# Interface mutations in an antibody Fv designed against XisI

Target, the bacterial protein XisI: MEKIVTCYQTCIKRVLSAYQELNTEWSKVELIFDDEHRHYMAYRVGWFKHKRIHFCLVHIDICDDMVIIQANNTEDLIDENLITQGIPSDKICLGLLPPDVRKSVGWANQTG

Starting Fv: VH: QVQLQESGPGLVKPSQTLSLTCSFSGFSIAIGVFGAGWIRQPSGKGLEWLAYISYRDDKYYNPSLKSRLTISKDTSKNQVSLKITSVTAADTAVYFCARSKNRSYDYWGQGTLVTVSS VL: DIQMTQSTSSLSASVGDRVTITCRASQRISYYLAWYQQKPGKAVKLLIYYAIMLQSGVPSRFSGSGSGTDYTLTISSLQQEDFATYFCQQVDDFPWTFGQGTKLEIK

Predicted structure:
């Protein structure tokens, strides 16, 4: 459990750190890594003239031994990026679905 | 409020180049990490995917249209554009632009009709 | 190219009915499938992404299911405003092809 979580934390940080290279003249990507509470976020922060730029790009949590994609405001497939880093697909959960939908249908019907 | 609006010529003669522009409002495409695509629909027909541009400026095209397509992005104008060369009557359709997030089109424009006619 | 087939081009149903619309891919795809609603004169609306994820603002009577090659959009209790054409789209590999559409007509 603990060693698996540390592995997941490393993979998540690699996925989110890739967004730091997307800085613009008026904004940057700030990473928020909370290992204690297992919250991982990338935010875009800045100013365009008098307009405040502040929004979440990606939010990933670890809950027990599962990686939960809580938000994705990018075009990227975050689950695919996490898999590429080494997180098994059966350990990744789409946190945007209500729990009862996940139990009832599509998630349960993953068959080869 | 996020909105997309297509702009095009309405009428184009055969063999000419069709130029389309998608204007984004309610946010700046310079700050988003999303892609944009173009889709068309001939009258009474289904949707045909045409092209996609990533936020990193990678470009993808429908191979059935064989390099007649050029997609581009102008972040200073908050616009994405599509050109179709050597048009024929088969290119008559409603043209939509759409924003991509999570590899799906979460916002679409209302579409602009382009008719190819002599 | 991955071809998407919606075998039913038109479907009639009554308000309150449970309706299913199917979509089949020519090869296995991951959950990279979206469902859209198109009404005349309106912008196309995203309903479902990742095959099963409900887009924000979409009524909960809509749901998606499936895996591999077979995918389904379900409307659990059809409403008058649900008459429209429904398209699936695979976004697994370029080109991001659409199904040909299923027109849902309210009796």

The site centres on the XisI loop N72–L77, which carries acidic E75 and hydrophobic L77. The heavy chain meets this loop and target L22, R44, I53 and L57, while the light chain covers L77, L94, L96 and L97. Residues are numbered sequentially along each chain, not by an antibody scheme. All structures and binding effects here are computed predictions, not experimental results.

## 1. Heavy-chain I31W+Y55N+N102Y

I31W+Y55N+N102Y scores below the parent (the best design so far, here the start). In the parent, heavy-chain I31 contacts target I53, Y55 lies against target L22, E75 and D76, and the N102 backbone hydrogen-bonds to target T74. The mutant cannot be placed reliably, and no single mutation can be blamed.

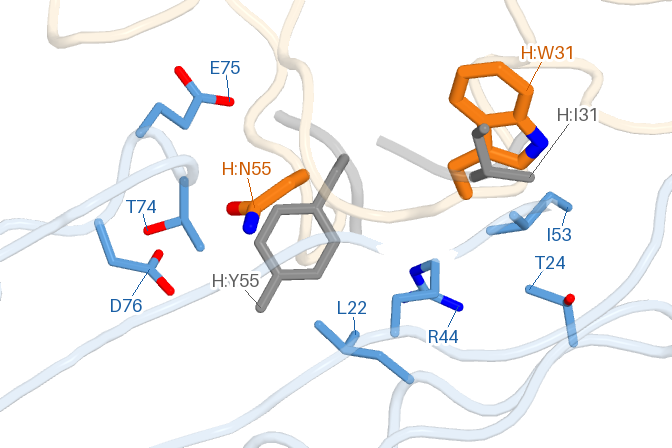
Heavy-chain I31W and Y55N near target L22, I53 and E75, with old side chains gray, new ones orange and target residues blue. Only one of the repeated predictions is pictured each time, with dashes for its possible hydrogen bonds; some don't hold up in repeat predictions, and the text doesn't count them.

## 2. Heavy-chain R103M

R103M is predicted to diminish binding. The arginine rests against target L77, whereas the mutant's pose is uncertain. Losing a positive charge near the acidic loop may be the cost.

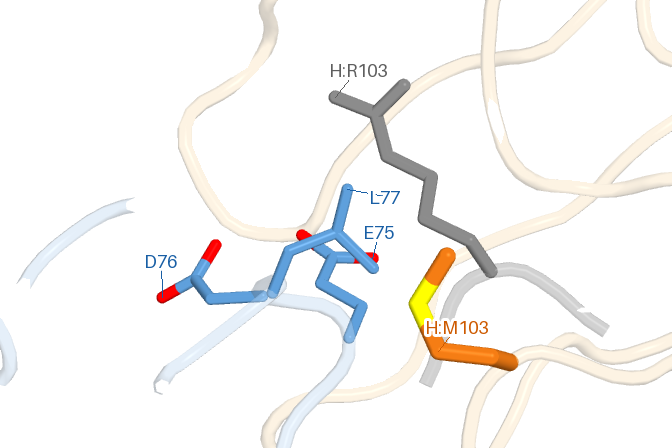
Heavy-chain R103M beside target E75, D76 and L77.

## 3. Light-chain S30K

S30K is predicted to boost binding and is carried forward. Serine has no stable partner, but the longer, positive lysine forms salt bridges with target D79 and E80, the likely source of the gain. Heavy-chain hydrogen bonds to target E75 also shift toward CDR-H3.

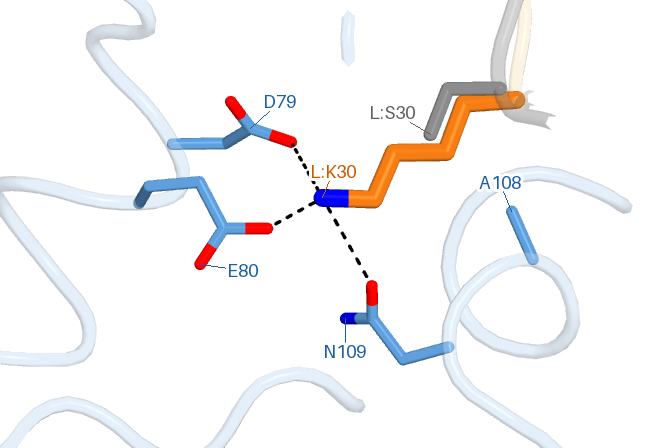
Light-chain S30K near target D79 and E80, with the old binder overlaid on the new pose.

## 4. Heavy-chain A30M

A30M scores about level with the parent and is not kept. Methionine settles against target W26, which alanine only grazes, while hydrogen bonds around target T74 and E75 rearrange. The added contact brings no evident net benefit.

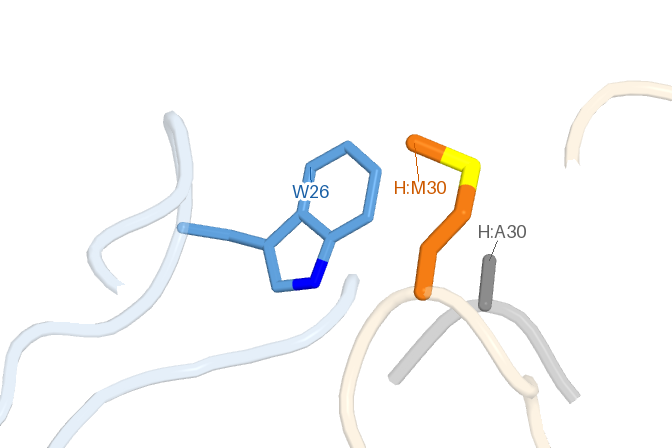
Heavy-chain A30M beside target W26.

## 5. Heavy-chain N102R

N102R scores above the parent and is retained. Arginine preserves the backbone hydrogen bond to target E75 and adds packing and a hydrogen bond with N73. Its reach and positive charge plausibly suit this polar, acidic loop.

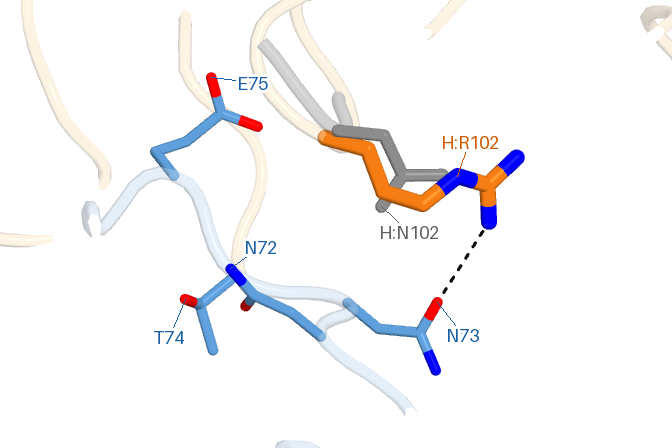
Heavy-chain N102R alongside target N72–E75.

## 6. Light-chain M53L

With M53L, the design scores above the parent and replaces it. Methionine skims target L96, L97 and P98, whereas leucine sits against L97. A branched, less flexible side chain appears to fit this hydrophobic patch better.

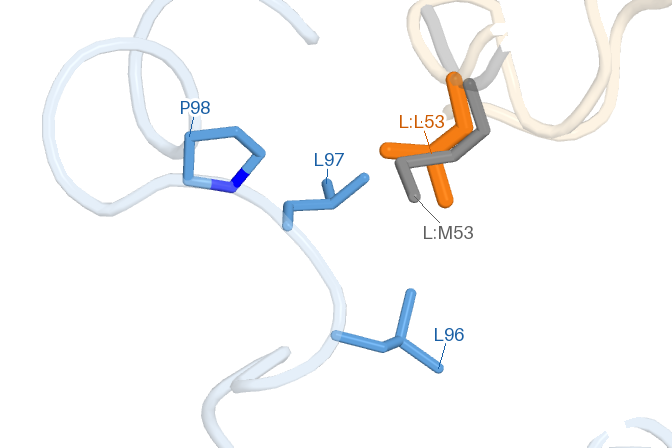
Light-chain M53L near target L96, L97 and P98.

## 7. Heavy-chain I31M+S100R+R103N

Together, I31M+S100R+R103N are predicted to diminish binding. Heavy-chain M31 keeps target W26 and I53 but loses F48. Positions 100 and 103 give up their hydrogen bonds to target E75, and the short asparagine scarcely reaches L77. The pose also shifts, so the causes cannot be separated.

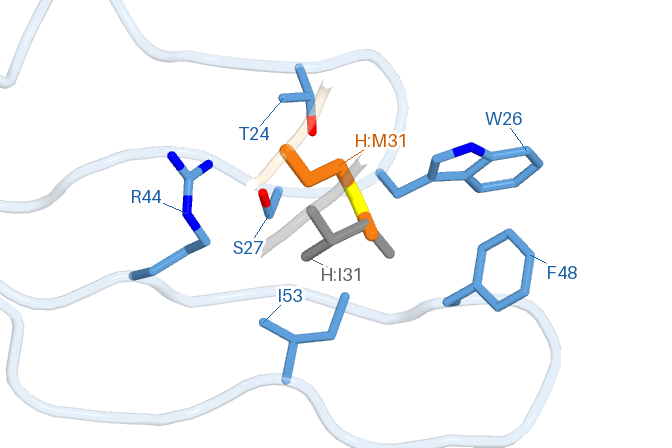
Heavy-chain I31M among target W26, R44, F48 and I53.

## 8. Light-chain Y31Q

Y31Q scores below the parent. Tyrosine contacts target V105 and W107, but glutamine keeps only V105, suggesting that the broad aromatic ring supplies useful packing surface.

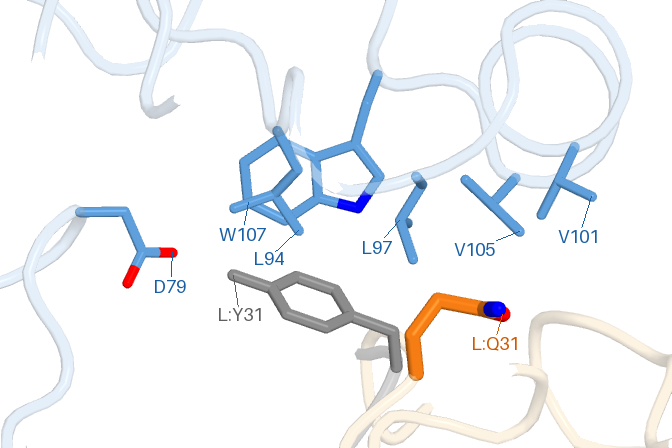
Light-chain Y31Q near target V105 and W107.

## 9. Heavy-chain R102F

R102F is predicted to diminish binding sharply. Phenylalanine lies against target N72 and N73, but its ring cannot replace arginine's hydrogen bond to N73. The backbones of heavy-chain 102 and 103 also lose their bonds to target E75. Packing alone seems a poor substitute for this polar network.

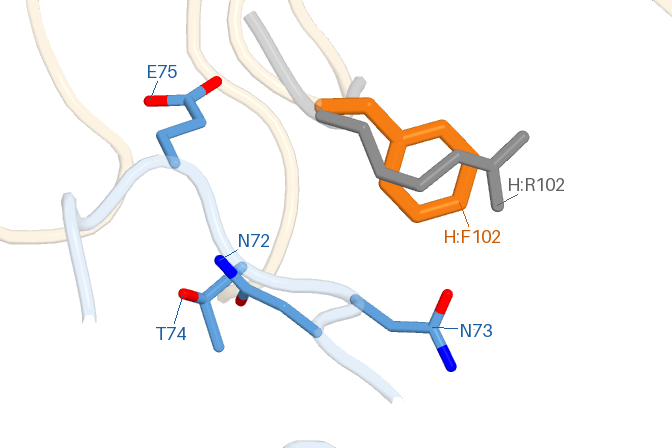
Heavy-chain R102F alongside target N72–E75.

## 10. Heavy-chain V33S+R103V + light-chain Y31V

Heavy-chain V33S+R103V + light-chain Y31V scores far below the parent. Heavy-chain S33 trades packing against target L57 and T74 for a hydrogen bond to the N73 backbone. Heavy-chain V103 loses the bonds to target E75 and most contact with L77, while light-chain V31 no longer sits firmly against target V105 and W107. Any of these losses may contribute.

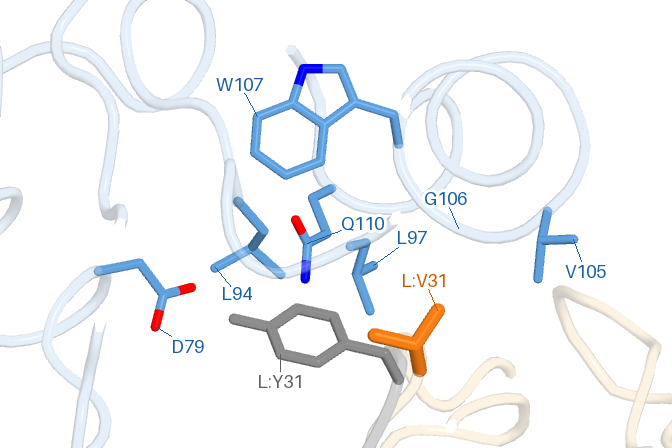
Light-chain Y31V among target L94, L97, V105 and W107.

## 11. Heavy-chain R102N

The reversion R102N scores below the parent. Asparagine only brushes target N72–E75, without arginine's hydrogen bonds to N73 and E75. This supports the inference from trial 5 that reach matters here.

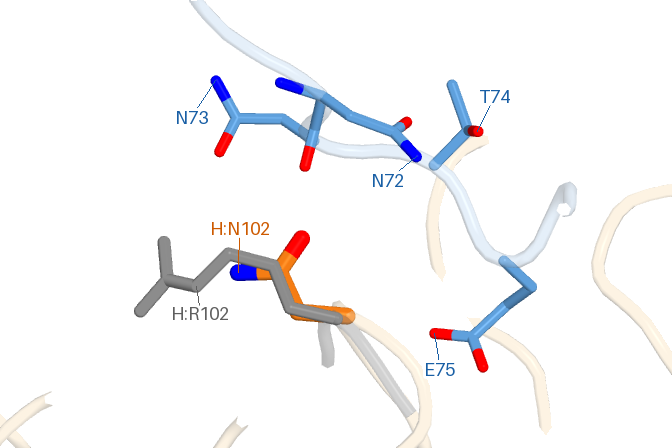
Heavy-chain R102N alongside target N72–E75.

## 12. Light-chain D92L

D92L is predicted to boost binding and joins the parent. Aspartate hardly meets target L77, whereas leucine packs against it, and light-chain Y32 gains contact with target D79. A nonpolar partner probably suits L77, and removing a negative charge near an acidic surface may also help.

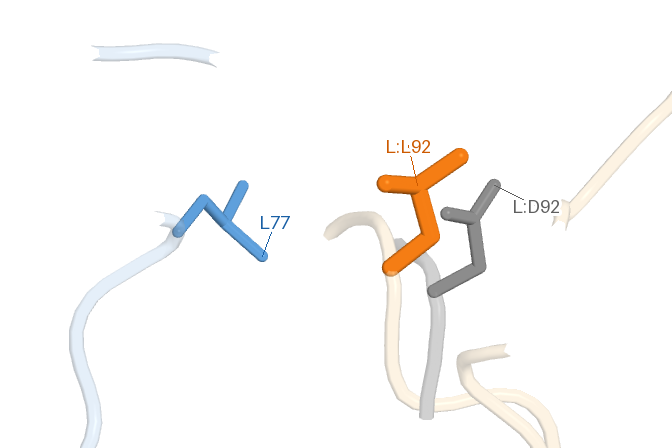
Light-chain D92L beside target L77.

## 13. Heavy-chain I31V+K101R+R102N

The combination I31V+K101R+R102N scores below the parent. Valine keeps the packing with target F48 and I53 but loses the backbone bond to R44. Heavy-chain R101 loses its backbone bond to target E75, and N102 releases target N73. R102N is unfavorable alone, so the other mutations need not be harmful.

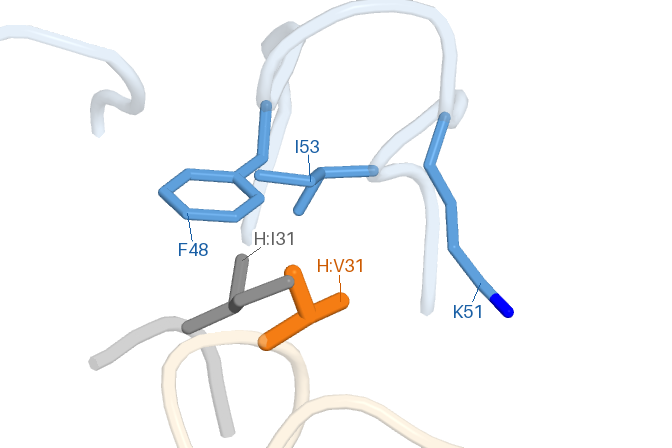
Heavy-chain I31V near target F48, K51 and I53.

## 14. Light-chain L53G

L53G is predicted to diminish binding. Lacking a side chain, glycine forfeits most of leucine's contact with target L97. Light-chain I52 picks up contact with L97, apparently without making up the loss.

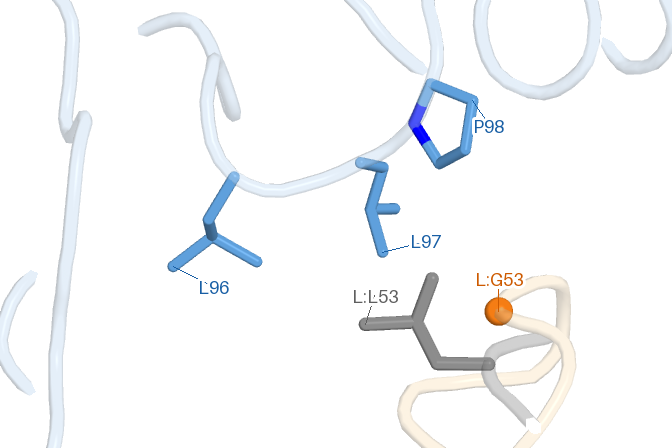
Light-chain L53G near target L96, L97 and P98.

## 15. Heavy-chain R102Q

R102Q scores below the parent. Glutamine retains packing and a hydrogen bond with target N73 and adds a bond to the N72 backbone, but the backbone bond to E75 disappears, as does heavy-chain packing against target F48 and L57. Engaging N73 therefore seems insufficient, and arginine's charge or its hold on E75 may matter too.

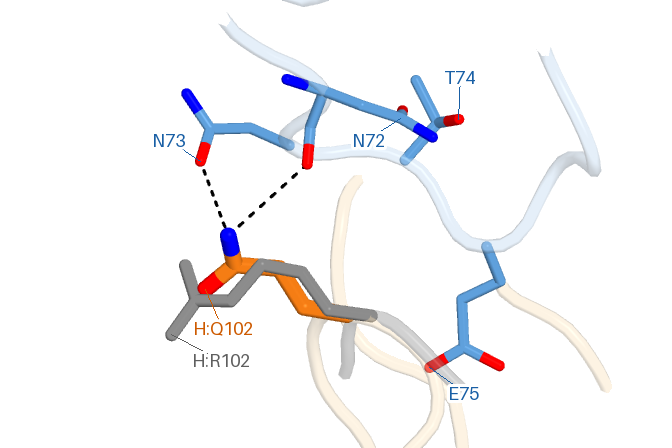
Heavy-chain R102Q alongside target N72–E75.

## 16. Heavy-chain V33H+R56T + light-chain I52A

Heavy-chain V33H+R56T + light-chain I52A scores above the parent and is kept. Where valine contacts only target L57, histidine also reaches L22 and T74 and hydrogen-bonds to R44. Threonine gives up a salt bridge with target E21, and alanine keeps V101 but loses V105. The histidine, or new light-chain contacts with target N72, D79 and W107, may outweigh these losses, but no variant isolates the cause.

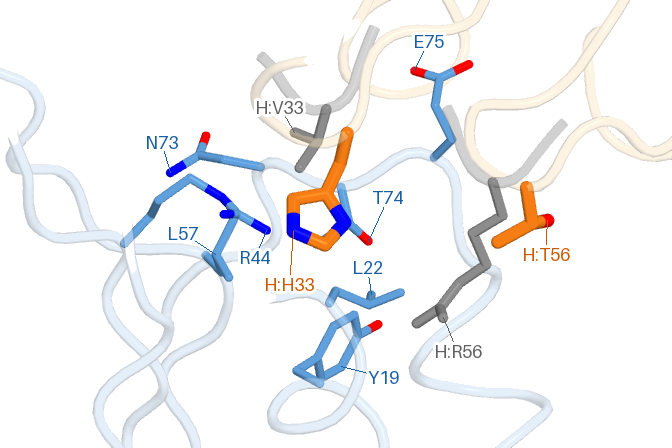
Heavy-chain V33H and R56T near target L22, R44, L57 and T74.

## The best design and what the target favors

The highest-ranked design combines heavy-chain V33H+R56T+N102R with light-chain S30K+I52A+M53L+D92L. It scores far above the start, and its interface is predicted with confidence.

Final Fv: VH: QVQLQESGPGLVKPSQTLSLTCSFSGFSIAIGHFGAGWIRQPSGKGLEWLAYISYTDDKYYNPSLKSRLTISKDTSKNQVSLKITSVTAADTAVYFCARSKRRSYDYWGQGTLVTVSS VL: DIQMTQSTSSLSASVGDRVTITCRASQRIKYYLAWYQQKPGKAVKLLIYYAALLQSGVPSRFSGSGSGTDYTLTISSLQQEDFATYFCQQVLDFPWTFGQGTKLEIK

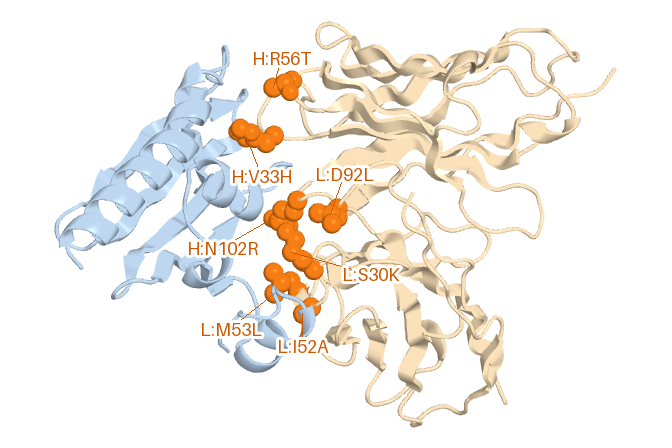
The final complex, with XisI pale blue, the binder pale orange and side chains that differ from the start as orange spheres.

The predictions favor a binder that surrounds target E75 with hydrogen bonds, here from heavy-chain Y52 and S100–R103. Arginine outperforms asparagine, glutamine and especially phenylalanine at heavy-chain 102, and every variant replacing R103 fares worse. The acidic target pair D79 and E80 favors a long, positive side chain at light-chain 30.

Around this polar centre, the models prefer close packing: leucines at light-chain 53 and 92 against target L97 and L77, and tyrosine at light-chain 31. Heavy-chain I31, H33 and Y55 cover the surface around target F48, L57 and L22, although they are varied only in combinations. The changes to avoid are those that strip charge and hydrogen bonds from CDR-H3, shrink light-chain 31 or 53, or leave an acidic residue facing target L77.